Biochemist: The target is the BH3063 protein from Halalkalibacterium halodurans.

Target sequence: MLVENGRMKCKTEEESDFYELLIQENLYPTLNYHVGSIPVHFALVPFKLALIERHSHMNEKRLMKRLKKRKWDVLFFSRERLATEHGRRLLVNDIYHILSQKPSFSLFETKKGLSH

Starting binder: NNYIMKEIKTLFEADGKDYIAIGDAYYGKDSIEVDSIYIEIYNASDDSGEEVSLEEFLELKADALAALREKANQ

Predicted structure:
């Protein structure tokens, strides 16, 4: 149900393909989330990980600092990484690297393994 | 393309309350653009700064941008 609603909020095919990959990984992102006034394209809310698309005129260092004050980590990505399966897979690998540093990921791995 | 970027901050008042507007000013040949704005509650005794809520940001954004544009023209 929430997965279907999230898919309908995807604006492009690239977003939809990535959203589906995240669902396959049991990461269930929230689309168009906000951390304070910071818009977040794909939010992994249980892990407080913000996936933010890079834009020109974006101050990444300041956004990261603002998110850290709210205990959020951030992963910046370019739109072109969503265009190919290889790019999407590399982005998922980056996500798992960040998540492996979090206490909540340990519990996630246990539940993922038991849900076979 | 030929912009110089500078982070700027300025105080502004709305509805009897003081705020800090923060943003990036891009200086072109004949133009100044201000982007990436956000707003903090001004508290003279607290240097950590607390960001306003999304609702407050949407209400104050126009005032914050106006204040930053004025600052950028100094």
């Amino acid at each position: 149900m929430l997965v279907e609603n999230g898919r309908m909020k995807c604006k492009t095919e690239e977003e939809s393909d990535f959203y589906e990959l995240l669902i396959q990984e049991n990461l269930y992102p929230t689309l168009n989330y906000h951390v304070g006034s910071i818009p977040v394209h794909f939010a992994l809310v249980p892990f407080k990980l913000a996936l933010i698309e890079r834009h020109s005129h974006m101050n990444e260092k300041r956004l990261m600092k603002r998110l850290k004050k709210r205990k959020w980590d951030v992963l910046f990505f370019s739109r072109e990484r969503l265009a190919t399966e290889h790019g999407r897979r590399l982005l998922v690998n980056d996500i798992y690297h960040i998540l492996s540093q979090k206490p909540s990921f340990s519990l996630f791995e246990t539940k993922k393994g038991l849900s076979h | 393309n030929n912009y110089i970027m500078k982070e700027i901050k300025t105080l502004f008042e709305a509805d009897g309350k003081d705020y800090i507007a923060i943003g990036d000013a891009y200086y072109g040949k004949d133009s100044i653009e201000v982007d990436s704005i956000y707003i903090e509650i001004y508290n003279a005794s607290d240097d950590s700064g607390e960001e306003v809520s999304l609702e407050e940001f949407l209400e104050l954004k126009a005032d914050a941008l106006a204040a930053l544009r004025e600052k950028a023209n100094q």

Structural biologist: All the structures and binding changes here are computational predictions, not experimental observations.

Biochemist: What does E51M do to the binding strength of the starting design?

Structural biologist: Predicted binding is about the same. A loop glutamate becomes an uncharged methionine, but neither version has a reliable placement on the target, so there are no contacts to compare. We keep the starting design.

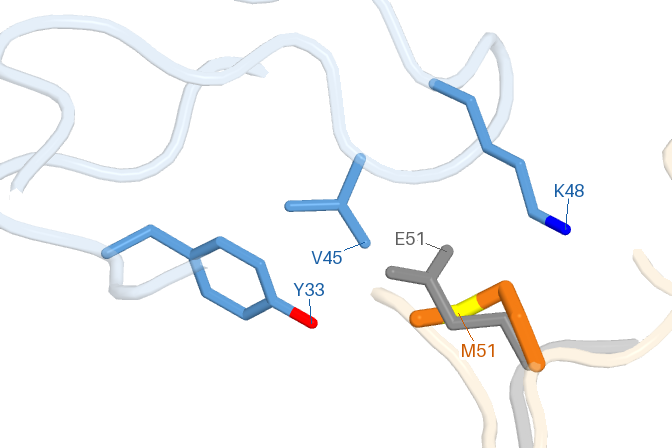
E51M near target Tyr33, Val45 and Lys48, with the old binder laid onto the new pose, the old side chain gray, the new one orange and target residues blue. Dashes in these pictures mark polar contacts in a single prediction; the description keeps to bonds found in a majority of the models.

Biochemist: Would Y38F+G49V be preferred over the starting design?

Structural biologist: No, the start is predicted to bind better. One binder loop loses a hydroxyl and another a flexible glycine. The binding mode remains uncertain, leaving the decline unexplained.

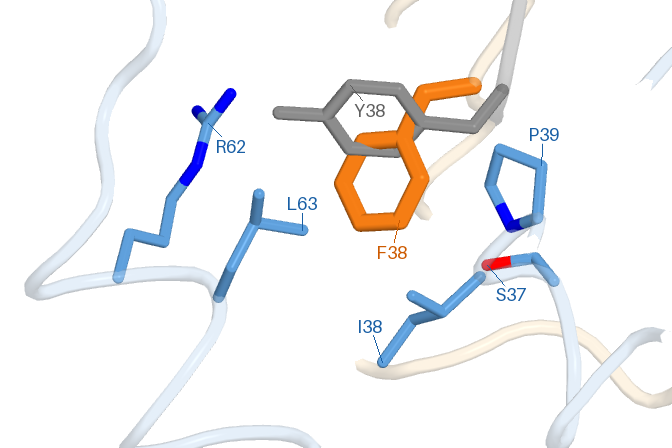
Y38F with target Ser37, Ile38, Pro39, Arg62 and Leu63, the old binder laid onto the new pose.

Biochemist: Does D24E bring about stronger binding?

Structural biologist: No, modelled binding weakens. This lengthens an acidic side chain in the binder's second strand, again without a dependable pose to interpret. The starting design stays.

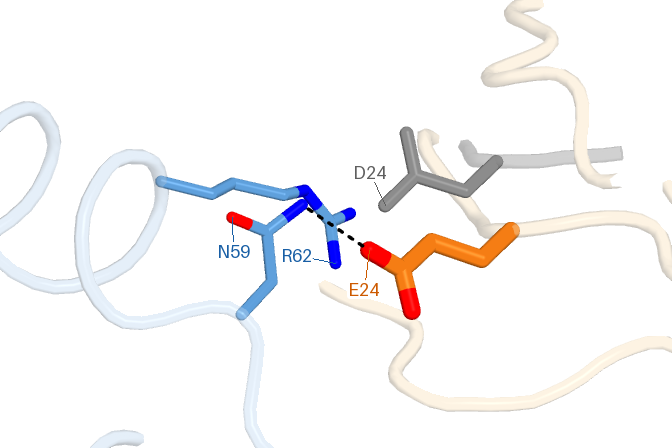
D24E beside target Asn59 and Arg62.

Biochemist: What is the impact of Y38F+D46E?

Structural biologist: Predicted binding strength increases, and a credible pose emerges. Binder Phe38 rests against target Arg62 and Arg66, whose long side chains can accommodate an aromatic ring, while binder Glu46, also in a loop, makes no lasting contact. Y38F also appeared in a poorer variant, so I cannot credit it alone. Both changes carry forward.

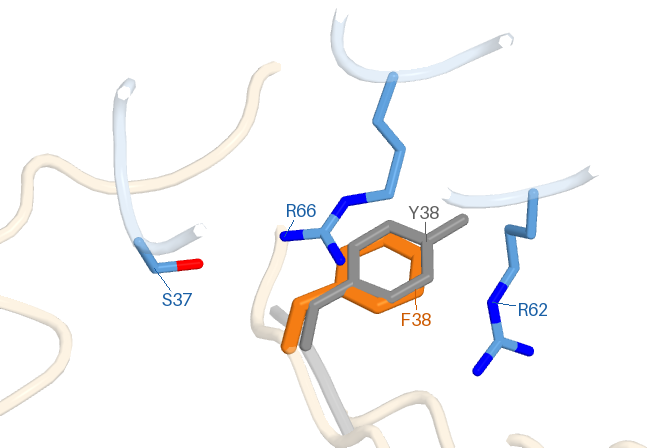
Y38F with target Ser37, Arg62 and Arg66.

Biochemist: Would E33F+F38M be preferred over the best design so far?

Structural biologist: No, it is expected to bind less well. Binder Glu33, in the third strand, hydrogen-bonds to target His57, and binder Phe38 lies against the two arginines. With both the carboxylate and that ring replaced, the pose becomes uncertain, and either change could be responsible.

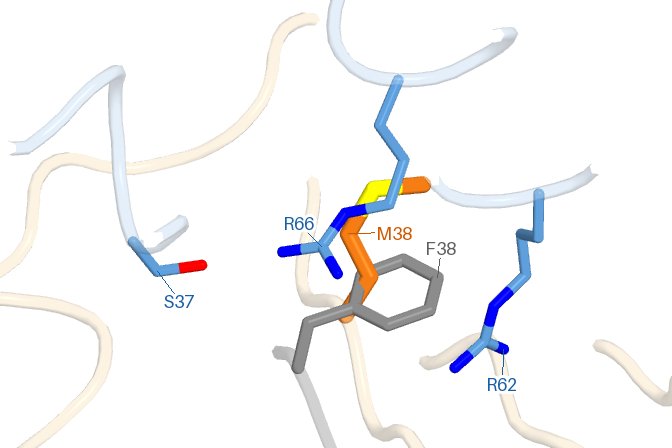
F38M with target Ser37, Arg62 and Arg66.

Biochemist: Does L54R strengthen binding?

Structural biologist: No, predicted binding weakens sharply. Leu54 in the binder's helix sits against target His34, and with arginine there the binder has no clear placement. A long, charged side chain probably fits poorly where leucine offers a compact nonpolar surface.

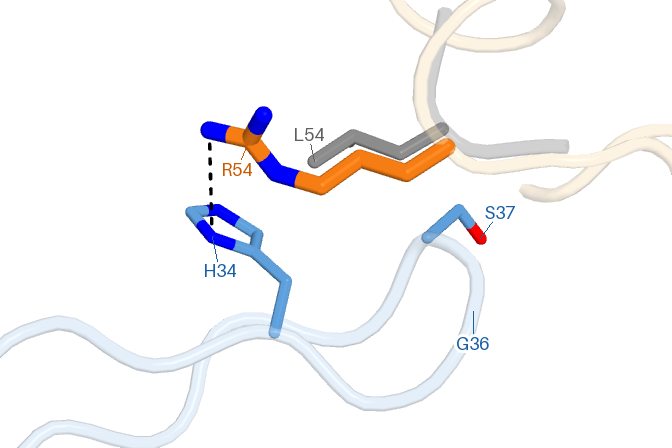
L54R near target His34, Gly36 and Ser37.

Biochemist: How does I37E affect binding strength?

Structural biologist: It increases greatly in the prediction, and the change is kept. Binder Ile37 has no consistent partner, whereas glutamate at this loop position rests on target Pro39, and the pose shifts. Binder Met5 and Asp24 now meet target Asn59, and binder Tyr26 hydrogen-bonds to the backbone of target Met58. In exchange, binder Glu7 loses its salt bridge to target Arg62, and binder Ser36 its hydrogen bonds to target His57 and Arg62. The gain may reflect this broader rearrangement more than the proline contact itself.

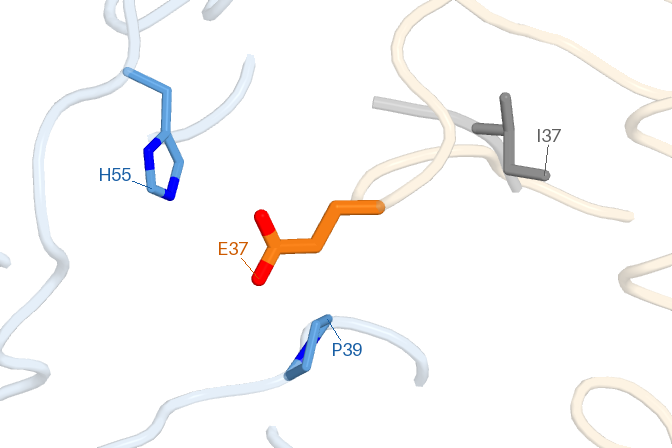
I37E near target Pro39 and His55, the old binder laid onto the new pose.

Biochemist: Would Y26F+D35P be preferred for engaging the target?

Structural biologist: No, the best design so far has much stronger computed binding, and the variant cannot be placed reliably. Tyr26, on the binder's second strand, lies against target His57 and Met58 and hydrogen-bonds to the backbone of Met58 and Asn59. Phenylalanine lacks the hydroxyl for such bonds. Binder Asp35 only grazes the target, but proline could distort its loop, so both changes are suspects.

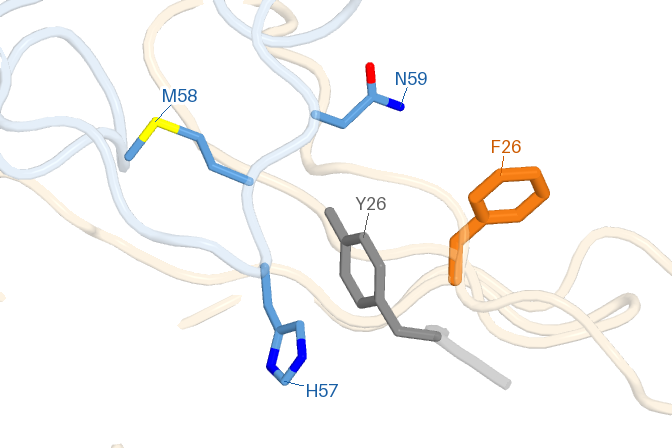
Y26F with target His57, Met58 and Asn59, the variant laid onto the earlier pose.

Biochemist: Does E7G give stronger binding?

Structural biologist: No, modelled binding is far weaker, with no trustworthy pose. Glu7, in the binder's first strand, only brushes target Arg62, which hardly explains the drop. Glycine is a poor strand former and may loosen the binder's sheet.

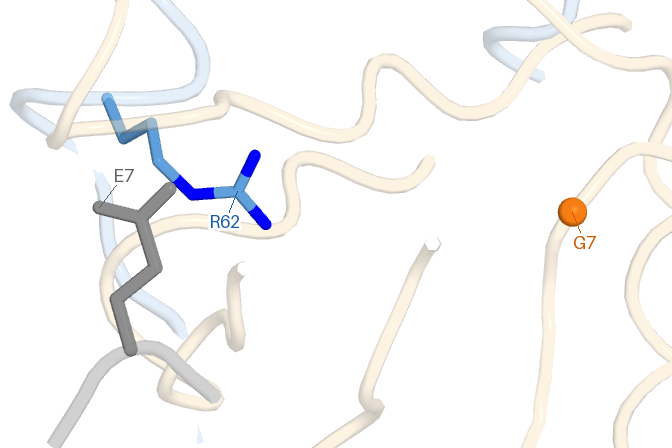
E7G near target Arg62, the variant laid onto the earlier pose.

Biochemist: What effect does D24E have on the best design so far?

Structural biologist: Predicted binding decreases, as it did on the starting design. Glutamate preserves the hydrogen bond and packing with target Asn59 but loses aspartate's salt bridge to target Arg62. Binder Met5 and Tyr26 also lose contacts, although binder Glu51 gains a salt bridge to target Arg66. The shorter acid seems to fit this spacing better.

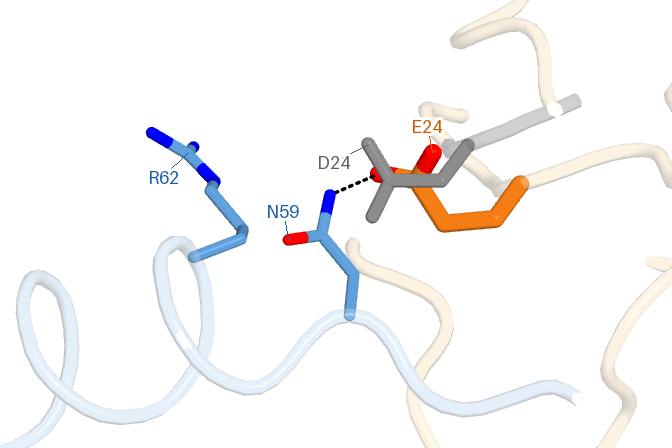
D24E with target Asn59 and Arg62.

Biochemist: Would Y42H+N43Y be preferred over the best design so far?

Structural biologist: Yes, it is predicted to bind better, and both changes are retained. Neither position, in the binder's fourth strand, holds a stable target contact before or after. Elsewhere, the backbone of binder Phe38 gains a hydrogen bond to target Arg62, and binder Glu51 a salt bridge to target Arg66. The benefit looks indirect and cannot be assigned to either change.

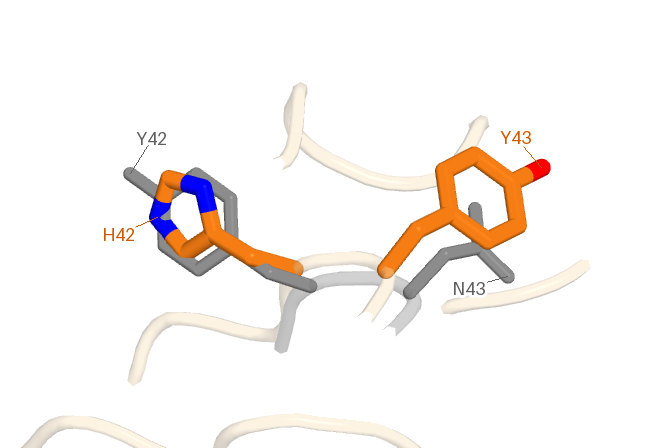
Y42H+N43Y, with no target residue close enough to be drawn.

Biochemist: Does E33F+F38Y bring about stronger binding?

Structural biologist: No, computed binding roughly matches the best design so far, which stays. Binder Phe33 trades a hydrogen bond to target His57 for packing against it. Binder Tyr38 keeps phenylalanine's contacts with target Ile38, Pro39, Met58 and Leu63, plus its backbone hydrogen bonds to target Arg62 and Arg66. Binder Tyr26 loses its packing against target Met58. Either ring at binder position 38 appears to suit that nonpolar patch.

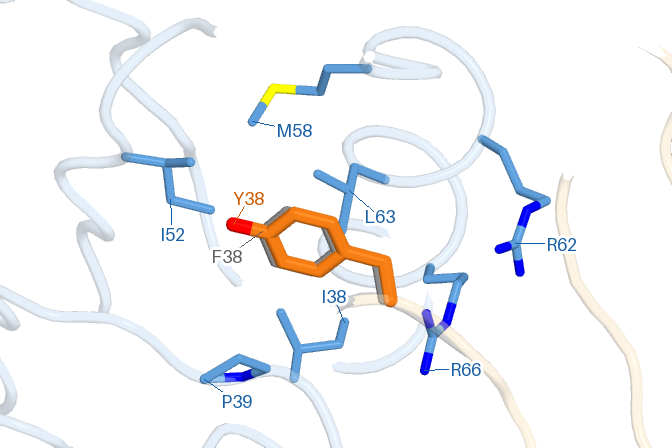
F38Y among target Ile38, Pro39, Ile52, Met58, Arg62, Leu63 and Arg66.

Biochemist: What is the impact of E7R+D35T?

Structural biologist: Predicted binding strength falls steeply. Binder Arg7 lies against target Arg62, as Glu7 now does, but brings two positive charges together. Binder Thr35 makes fuller contact with target His57 than aspartate does, yet binder Asp24 loses its salt bridge, and binder Met5 and Tyr26 lose packing. Repulsion is a plausible cause, though the pair does not isolate it.

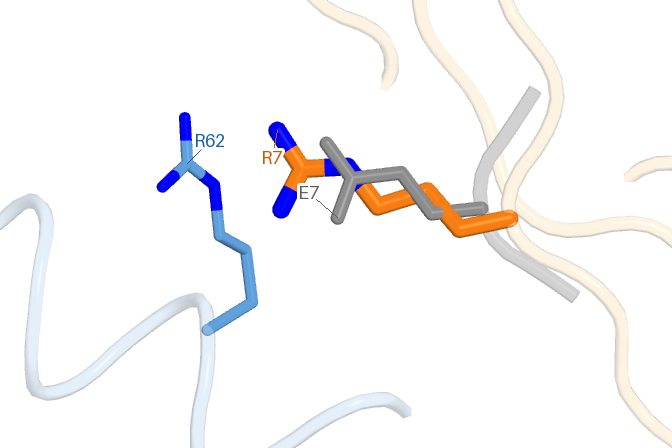
E7R beside target Arg62.

Biochemist: Would the I22V variant be preferred?

Structural biologist: No, neither version is predicted to bind appreciably better, so isoleucine stays. Both side chains, on the binder's second strand, only skim target Arg62, which may be why removing one carbon matters little.

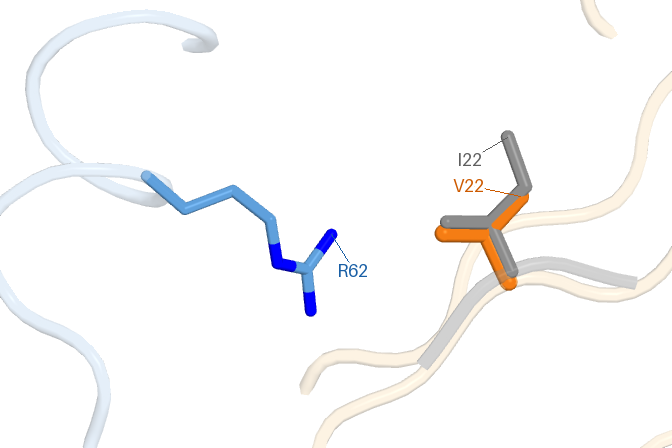
I22V near target Arg62.

Biochemist: Does I39V+E40M improve binding?

Structural biologist: No, modelled binding weakens greatly and the pose becomes unreliable. In the binder's fourth strand, Ile39 has only marginal contact with target Ser37 and Arg66, but Glu40 forms salt bridges with target Arg62 and Arg66. Methionine cannot replace that charge, which makes it the likelier cause, though valine may contribute.

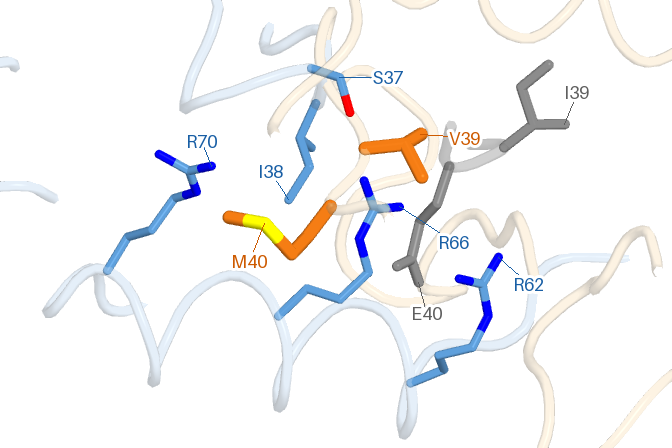
I39V+E40M with target Ser37, Ile38, Arg62, Arg66 and Arg70, the variant laid onto the earlier pose.

Biochemist: How does E51P+F57M affect binding strength?

Structural biologist: The prediction is a large decrease. Binder Glu51 hydrogen-bonds to target Ser37 and pairs with target Arg66 and Arg70, whereas proline holds no lasting contact. In the binder's helix, Phe57 rests against that same serine, which methionine scarcely reaches. Lost charge pairing and looser packing could both matter.

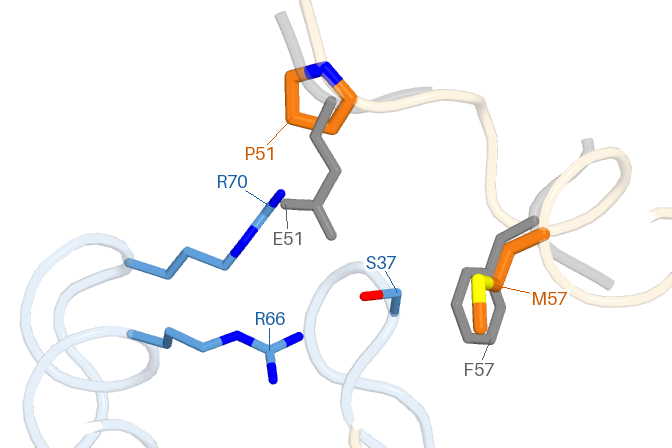
E51P+F57M with target Ser37, Arg66 and Arg70.

Biochemist: Would E37R+E40L be preferred for engaging the target?

Structural biologist: No, the best design so far is expected to bind far better, and the variant has no convincing pose. Arginine replaces the binder glutamate lying on target Pro39, while leucine removes the charge that pairs with target Arg62 and Arg66. A more positive binder probably suits this arginine-rich site poorly, though the two effects cannot be separated.

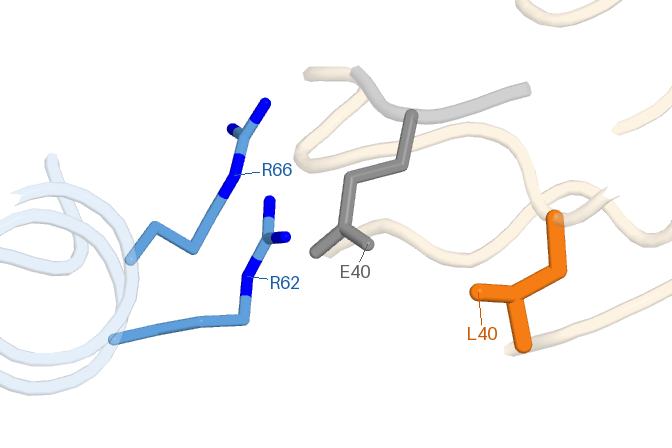
E40L near target Arg62 and Arg66, the variant laid onto the earlier pose.

Biochemist: Which design is best overall?

Structural biologist: The one carrying I37E+Y38F+Y42H+N43Y+D46E. It has a confidently modelled interface and far better predicted binding than the start.

Its sequence: NNYIMKEIKTLFEADGKDYIAIGDAYYGKDSIEVDSEFIEIHYASEDSGEEVSLEEFLELKADALAALREKANQ

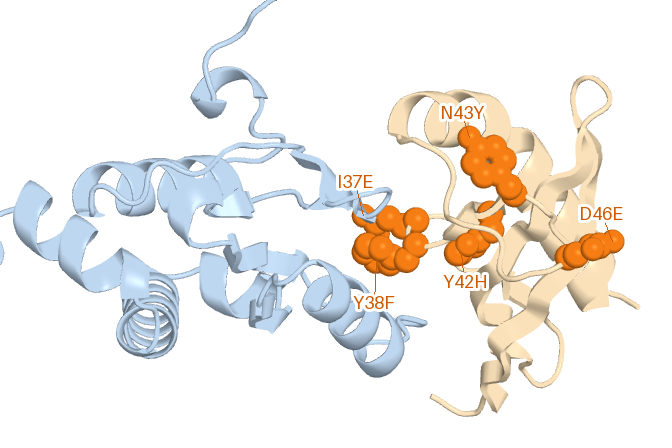
The whole final complex, with the target pale blue, the binder pale orange and side chains that differ from the start as orange spheres.

Biochemist: What does this target want from a binder?

Structural biologist: The predictions favor acidic side chains facing the target's helical Arg62, Arg66 and Arg70: a short aspartate at binder position 24 and glutamates at 40 and 51. They also favor glutamate at binder position 37, beside target Pro39, and an aromatic ring at binder position 38 for the nonpolar patch. Binder Tyr26 supplies hydrogen bonds to the target backbone from His57 to Asn59, while nonpolar binder Leu54 and Phe57 cover target His34 and Ser37, respectively. Binder positions 22 and 33 look more tolerant.

In the binder, the predictions argue against glycine at 7, glutamate at 24 and arginine at 54. Less directly, because the changes come in pairs, they also disfavor positive charge at 7 or 37, proline at 35 or 51, and losing the hydroxyl at 26 or the acid at 40.